Fitting a minibinder to the helices of translin

How can a small protein hold on to a surface where greasy side chains lie among charged ones? That was the problem posed by this helical site on bacterial translin. Covering its valine, isoleucine and phenylalanine meant also approaching arginines, lysines and glutamates, which need either water or a polar partner.

The target sequence was: MNNSYFNKIKKDFETYDKKRRVVIGSSNEALGLSKRAIFDFHRDHYKEGFENLRKAEKIFSRLEALSKGVPRLRQEGSWRAALEEYVEAKLFGTFLKSRKVEEISNRQIDTEIFLGGLCDFTGELVRRAVKEATAKNYKEVETIKKNIEHIMHNLIKLNLTGYLRTKYDQAKNNLRKIEEIMYELSLRK

The starting binder, of 65 residues, was: QSSDENFKEGIDLLFEYYLDEYSDLTDKEFYKIAKKLYKKMDKSNRKMFLVLFSAFNDDDDFDLV

Modelled complex:
């Protein structure tokens, strides 16, 4: 192997490795922003929550630009995990405003990322139902239950396996939890 | 402080401990405070609290006794 060829291989690896480190660091920042947004939404701090999501979106845009010509970077687990958390947070924030599960328009979000985030979103819905039940807002708990039911009705059609099957099983357990909450509320009317 | 007030504080504690990224509440502090609030709840609020607690912790039943 001549030195010129190996020096090219070394430079290519070093360029990739430098970009990969930026992807990991920025993805962890976006993940944290999405988690913070979820907490903001649970406290009804919608402006702050959506601002944190806009910051996460800017990070994803920068990562898209950084990954041009290096498609392997798009498969980094940290980037995919950050997108999944963003899906969860975005679905939750928009649900609290509209009472609907709304579409997310972002080409980085593939089907598996969306389905993972959708499953996790059912957990945030149950936690929101906890808040509403504590405030005796029984109609809101019922609305949440119907939305979880609708989500689960569609998910069962997919015959999910592997990682997404684990997410689905957690979402199915969230349906059981909201059913138990509704039952306990019915005993206290 | 009433059973209903202890119940509401317990729920607020769950949101702080499990969801607040900036909370400095340690595991030991959380369980100590949660047990104290739980013991001050009446039977009805204790049952509801355990049901609602499961929304934050999937793996273990919360043992307050």
């Amino acid at each position: 192997m001549n030195n010129s060829y190996f020096n090219k291989i070394k430079k290519d690896f070093e360029t990739y490795d430098k970009k990969r480190r930026v992807v990991i660091g920025s993805s962890n920042e976006a993940l944290g922003l999405s988690k913070r947004a979820i907490f903001d939404f649970h406290r009804d701090h919608y402006k702050e929550g959506f601002e944190n999501l806009r910051k996460a979106e800017k990070i994803f845009s920068r990562l898209e630009a950084l990954s041009k010509g290096v498609p392997r970077l798009r498969q980094e687990g940290s980037w995919r995990a950050a997108l999944e958390e963003y899906v969860e947070a975005k679905l939750f924030g928009t649900f609290l405003k509209s009472r609907k599960v709304e579409e997310i328009s972002n080409r980085q979000i593939d089907t598996e990322i969306f389905l993972g985030g959708l499953c996790d979103f059912t957990g945030e819905l149950v936690r929101r139902a906890v808040k509403e039940a504590t405030a005796k807002n029984y109609k809101e708990v019922e609305t949440i239950k119907k939305n979880i039911e609708h989500i689960m009705h569609n998910l069962i059609k997919l015959n999910l396996t592997g990682y997404l099957r684990t997410k689905y099983d957690q979402a199915k357990n969230n349906l059981r939890k909201i059913e138990e909450i509704m039952y306990e509320l019915s005993l206290r009317k | 402080q009433s059973s209903d007030e202890n119940f509401k504080e317990g729920i607020d504690l769950l949101f702080e401990y499990y969801l607040d990224e900036y909370s400095d509440l340690t595991d030991k502090e959380f369980y100590k405070i949660a047990k104290k609030l739980y013991k001050k709840m009446d039977k009805s609020n204790r049952k509801m609290f355990l049901v609602l607690f499961s929304a934050f912790n999937d793996d273990d039943d919360f043992d307050l006794v």

All structures were computed, and each effect came from comparing modelled interfaces, with nothing measured. Every variant was built on the working design, the best one up to that point.

The first substitution, L52->Y in the binder's third helix, improved predicted binding. Tyrosine lay against target V130 and I181, as leucine had. Meanwhile the binder's first helix rearranged its contacts: Y18 gained target F39 and a hydrogen bond to E124, F15 traded H42 for V130, and F7 and I11 let go of T134 and V130. The larger ring may have reseated the binder. This variant became the working design.

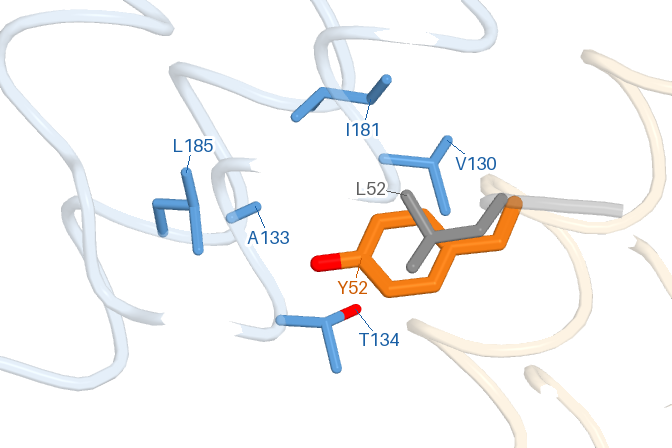
L52->Y near target V130, I181 and L185, with the old side chain gray, the new one orange and target residues blue. The close-ups each come from a single predicted structure, whose polar contacts are dashed; some don't hold up in repeat predictions, and the text doesn't count them.

The variant with F15->T, L19->W, K47->H and Y52->R was predicted to bind far worse. It could not be placed reliably on the target, so its contacts were unknown. Binder F15 and Y52 had both covered target V130, and exchanging them for a small polar group and a charge plausibly spoiled that patch, although no single substitution could be blamed.

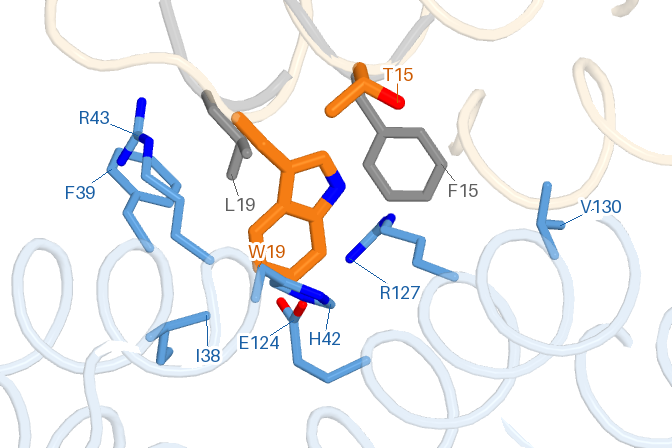
L19->W and F15->T, laid onto the earlier pose, near target F39, H42, R43 and V130.

Set against the working design, F15->I, Y18->S, E21->P and A55->E fell far short in predicted binding. The binder shifted, and residue 15 moved from target V130 and K131 to F39 and H42. Serine kept none of Y18's contacts, including hydrogen bonds to target E124 and R127. Proline met target R36, while E55 rested on R127 without the former backbone hydrogen bond. New contacts from binder D4 and F7 evidently did not compensate.

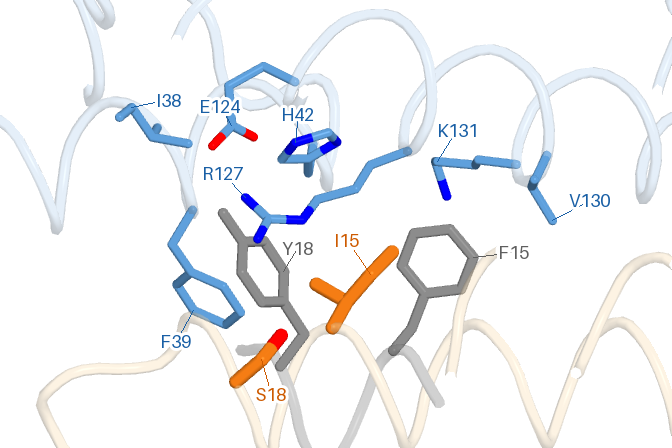
F15->I and Y18->S near target F39, H42, E124, R127 and V130.

Once N45->D was introduced, the modelled interaction stayed about the same. Neither side chain at this third-helix position touched the target steadily, so the new charge apparently had nothing to engage. N45 was kept.

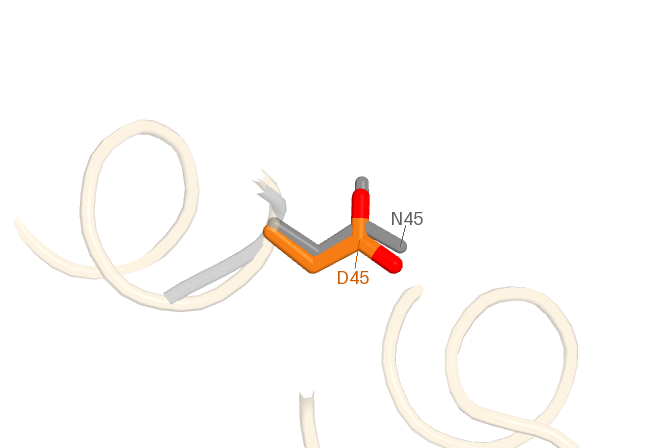
N45->D, with no target residue close enough to draw.

Together, S44->Q, M48->W, S54->Q and D58->Y made the binder's expected hold far weaker. Residue 44 lost its hydrogen bonds to target R188, and tryptophan missed the L185 contact that flexible methionine had made. Q54 kept a backbone hydrogen bond to target K177, but Y58 gave up the salt bridge to it. Binder N57 gained a hydrogen bond there, while A55 lost its own to R127. Any of these losses could have contributed.

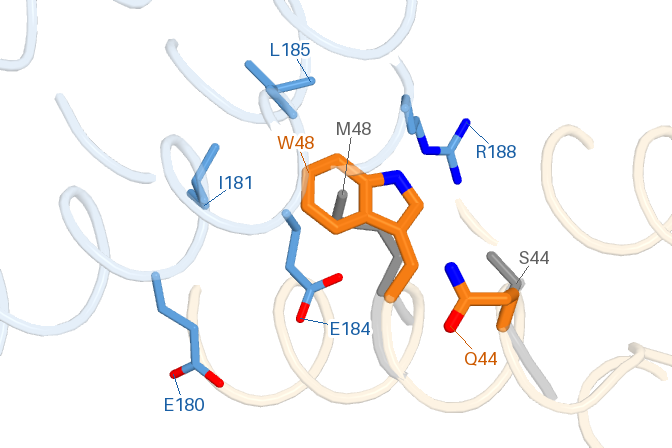
M48->W and S44->Q near target E184, L185 and R188.

With V51->L, binding was expected to be little changed. Leucine kept valine's contacts with target E180 and I181 and also reached E184. Extra contact with a charged residue seemed to offer little, and valine stayed.

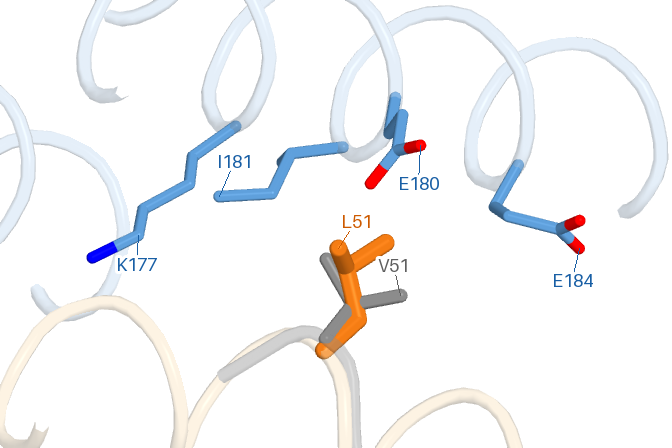
V51->L near target E180, I181 and E184.

The L19->K variant was predicted to bind worse. In the binder's first helix, leucine had nestled against target F39, H42 and R43, with a backbone hydrogen bond to R43. Lysine instead lay by K35 and I38 and formed a salt bridge with E85, while binder Y18 left F39. The new ion pair apparently did not repay the lost packing.

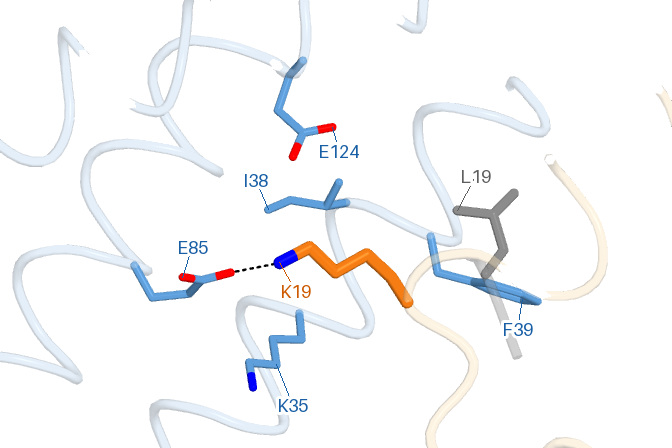
L19->K, with the old binder laid onto the new pose, near target K35, I38, F39 and E85.

Compared with the working design, L19->A also underperformed in predicted binding. Alanine retained only target F39. Binder F15 lost V130, and Y18 lost F39 and its hydrogen bond to E124, suggesting that leucine's bulk had helped position its neighbours.

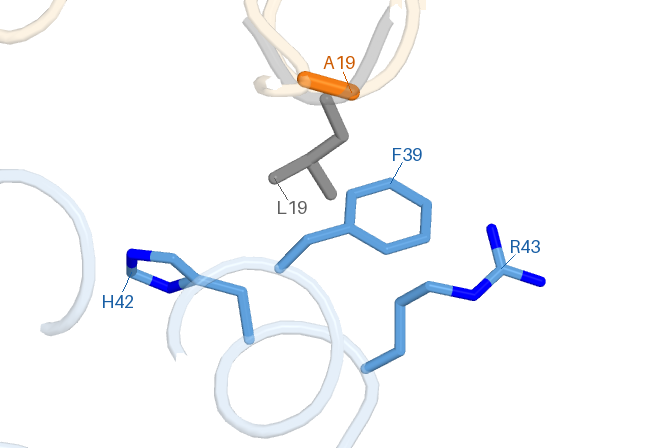
L19->A near target F39, H42 and R43.

Once E16->D, L19->K, E21->P and S54->K were introduced, the predicted interaction strengthened. This time K19 formed a salt bridge with target E124 and lay along R127, despite their like charges. In the following loop, P21 settled onto target R36 and F39, which glutamate had only brushed. K54 kept the backbone hydrogen bond to target K177 and added a salt bridge to E180, while D16 merely grazed F39. Binder I11 regained V130, F15 moved from V130 onto H42 and R127, and Y18 lost F39 and E124.

Why did a lysine that had hurt alone fit here? Perhaps proline took over the covering of F39 while lysine found a different partner, but no variant isolated the source of the gain. All four substitutions entered the working design.

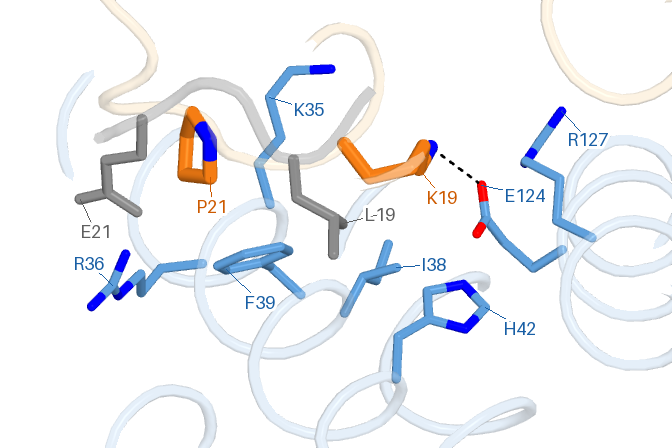
L19->K and E21->P near target R36, F39, E124 and R127.

The combination F15->T, K47->R, Y52->R and D58->H made predicted binding far worse. No dependable arrangement of the complex emerged. Both aromatic rings were again gone, as was the aspartate that had bonded to target N173 and K177. Arginine at binder position 52 would be a poor chemical match for V130 and I181, though its share of the damage was unresolved.

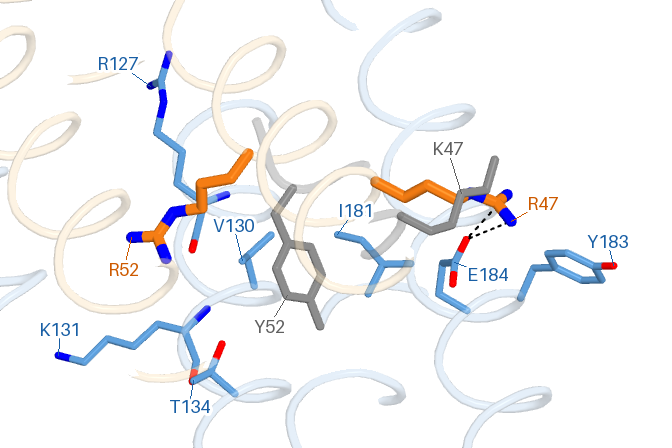
Y52->R and K47->R near target R127, V130, I181 and E184.

When V51->L was made in this newer working design, predicted binding remained much as it was. Leucine again added target E184 to E180 and I181, so either aliphatic side chain seemed sufficient. Valine was retained.

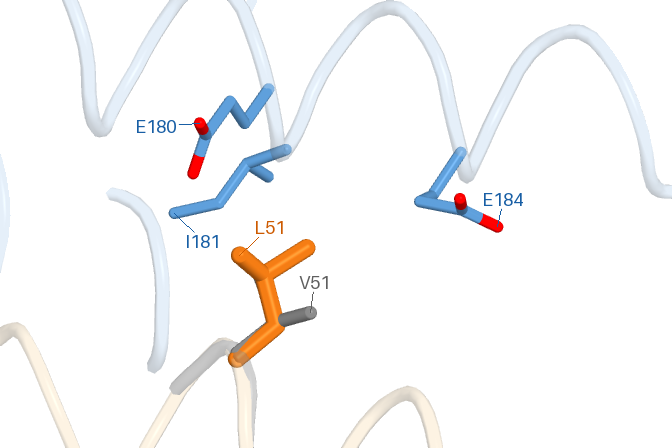
V51->L beside target E180, I181 and E184.

The N45->D variant of this design was expected to bind about equally well. The binder position still had no lasting contact with the target, and the substitution was not carried forward.

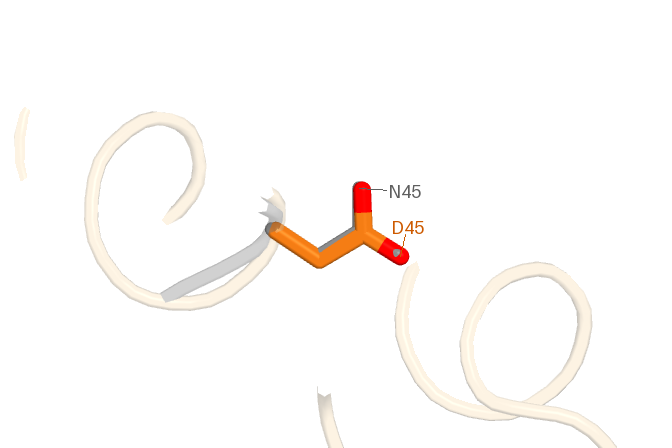
N45->D, with no target residue within drawing range.

On its own, F15->E ranked far below the working design in predicted binding. Phenylalanine had pressed against target H42, R127 and K131, whereas glutamate only skimmed K131. Binder D58 also lost its hydrogen bond to N173 and its packing against K177. An acid might seem a natural partner for basic residues, but this spot apparently needed a broad nonpolar face against their side chains.

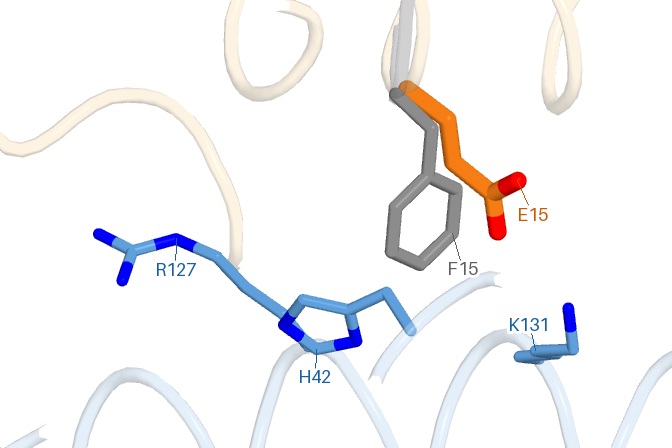
F15->E near target H42, R127 and K131.

With K8->Q, F15->H, Y22->S and V51->P introduced, the modelled interaction weakened greatly. The binder had no trustworthy placement. K8 had hardly reached target T134, but Y22 had covered R36, and F15 and V51 were well engaged. A smaller, more polar ring at 15 and a proline within the third helix were both plausible causes.

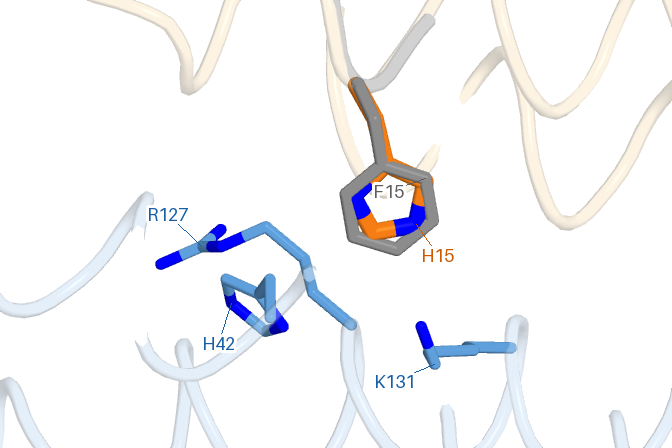
F15->H, laid onto the earlier pose, near target H42, R127 and K131.

The set I11->S, P21->E, M48->H and F56->E left the binder expected to bind far worse. Its position was again uncertain. Each substitution put a polar group where a nonpolar one had met the target: I11 at V130, P21 at R36 and F39, M48 around L185, and F56 at R127 and V130. The combined loss of hydrophobic packing was a likely explanation.

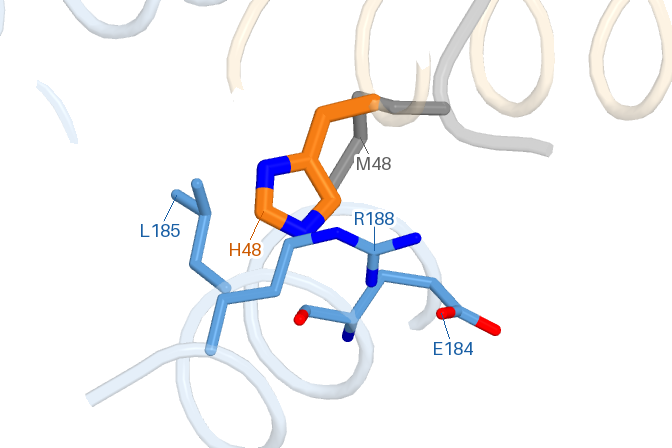
M48->H, laid onto the earlier pose, near target E184, L185 and R188.

When K19->N, P21->D, V51->R and F56->W were made, predicted binding was severely compromised. No convincing complex was modelled. The set removed the lysine paired with target E124 and the proline on F39, brought a charge to I181, and enlarged the ring beside R127 and V130. Their separate effects could not be told apart.

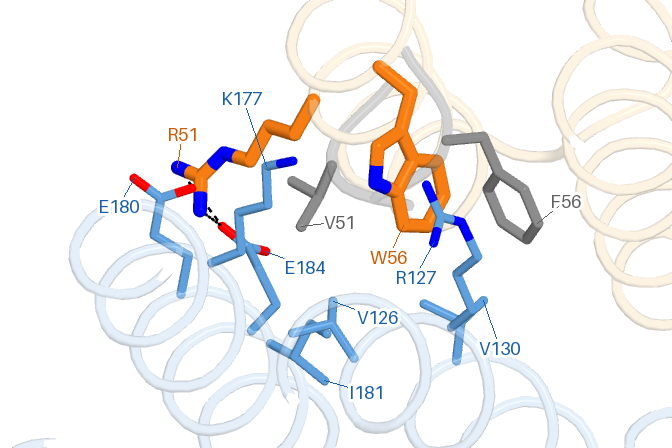
V51->R and F56->W near target R127, V130, E180 and I181.

The best design overall therefore carried E16->D, L19->K, E21->P, L52->Y and S54->K. It was predicted to bind far better than the start, with a confidently modelled interface.

Its sequence was: QSSDENFKEGIDLLFDYYKDPYSDLTDKEFYKIAKKLYKKMDKSNRKMFLVYFKAFNDDDDFDLV

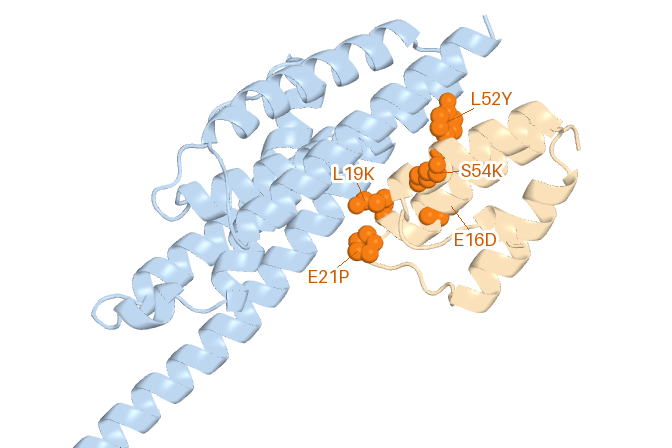
The final complex, with the target pale blue, the binder pale orange and side chains that differ from the start as orange spheres.

What, then, did this target want? The predictions favored nonpolar cover for target V130, I181 and L185, supplied by binder I11, M48, valine or leucine at 51, Y52 and F56, along with phenylalanine at 15 against target H42, R127 and K131. Single substitutions supported tyrosine over leucine at 52 and phenylalanine over glutamate at 15, while the case for most other positions rested on contacts and combined changes.

Around this core, the predictions favored binder P21 and Y22 over the target's R36 and F39 region, and matched polar partners: S44 with target R188, K54 with E180, and D58 with N173 and K177. Position 19 preferred leucine to alanine or a lone lysine, and lysine was favored only in the combination where it reached target E124. Position 45 accepted asparagine or aspartate alike. The changes to avoid, on these predictions, were an acid at 15 and sets of substitutions that traded nonpolar contacts for polar groups or stripped away the outer hydrogen bonds and salt bridges.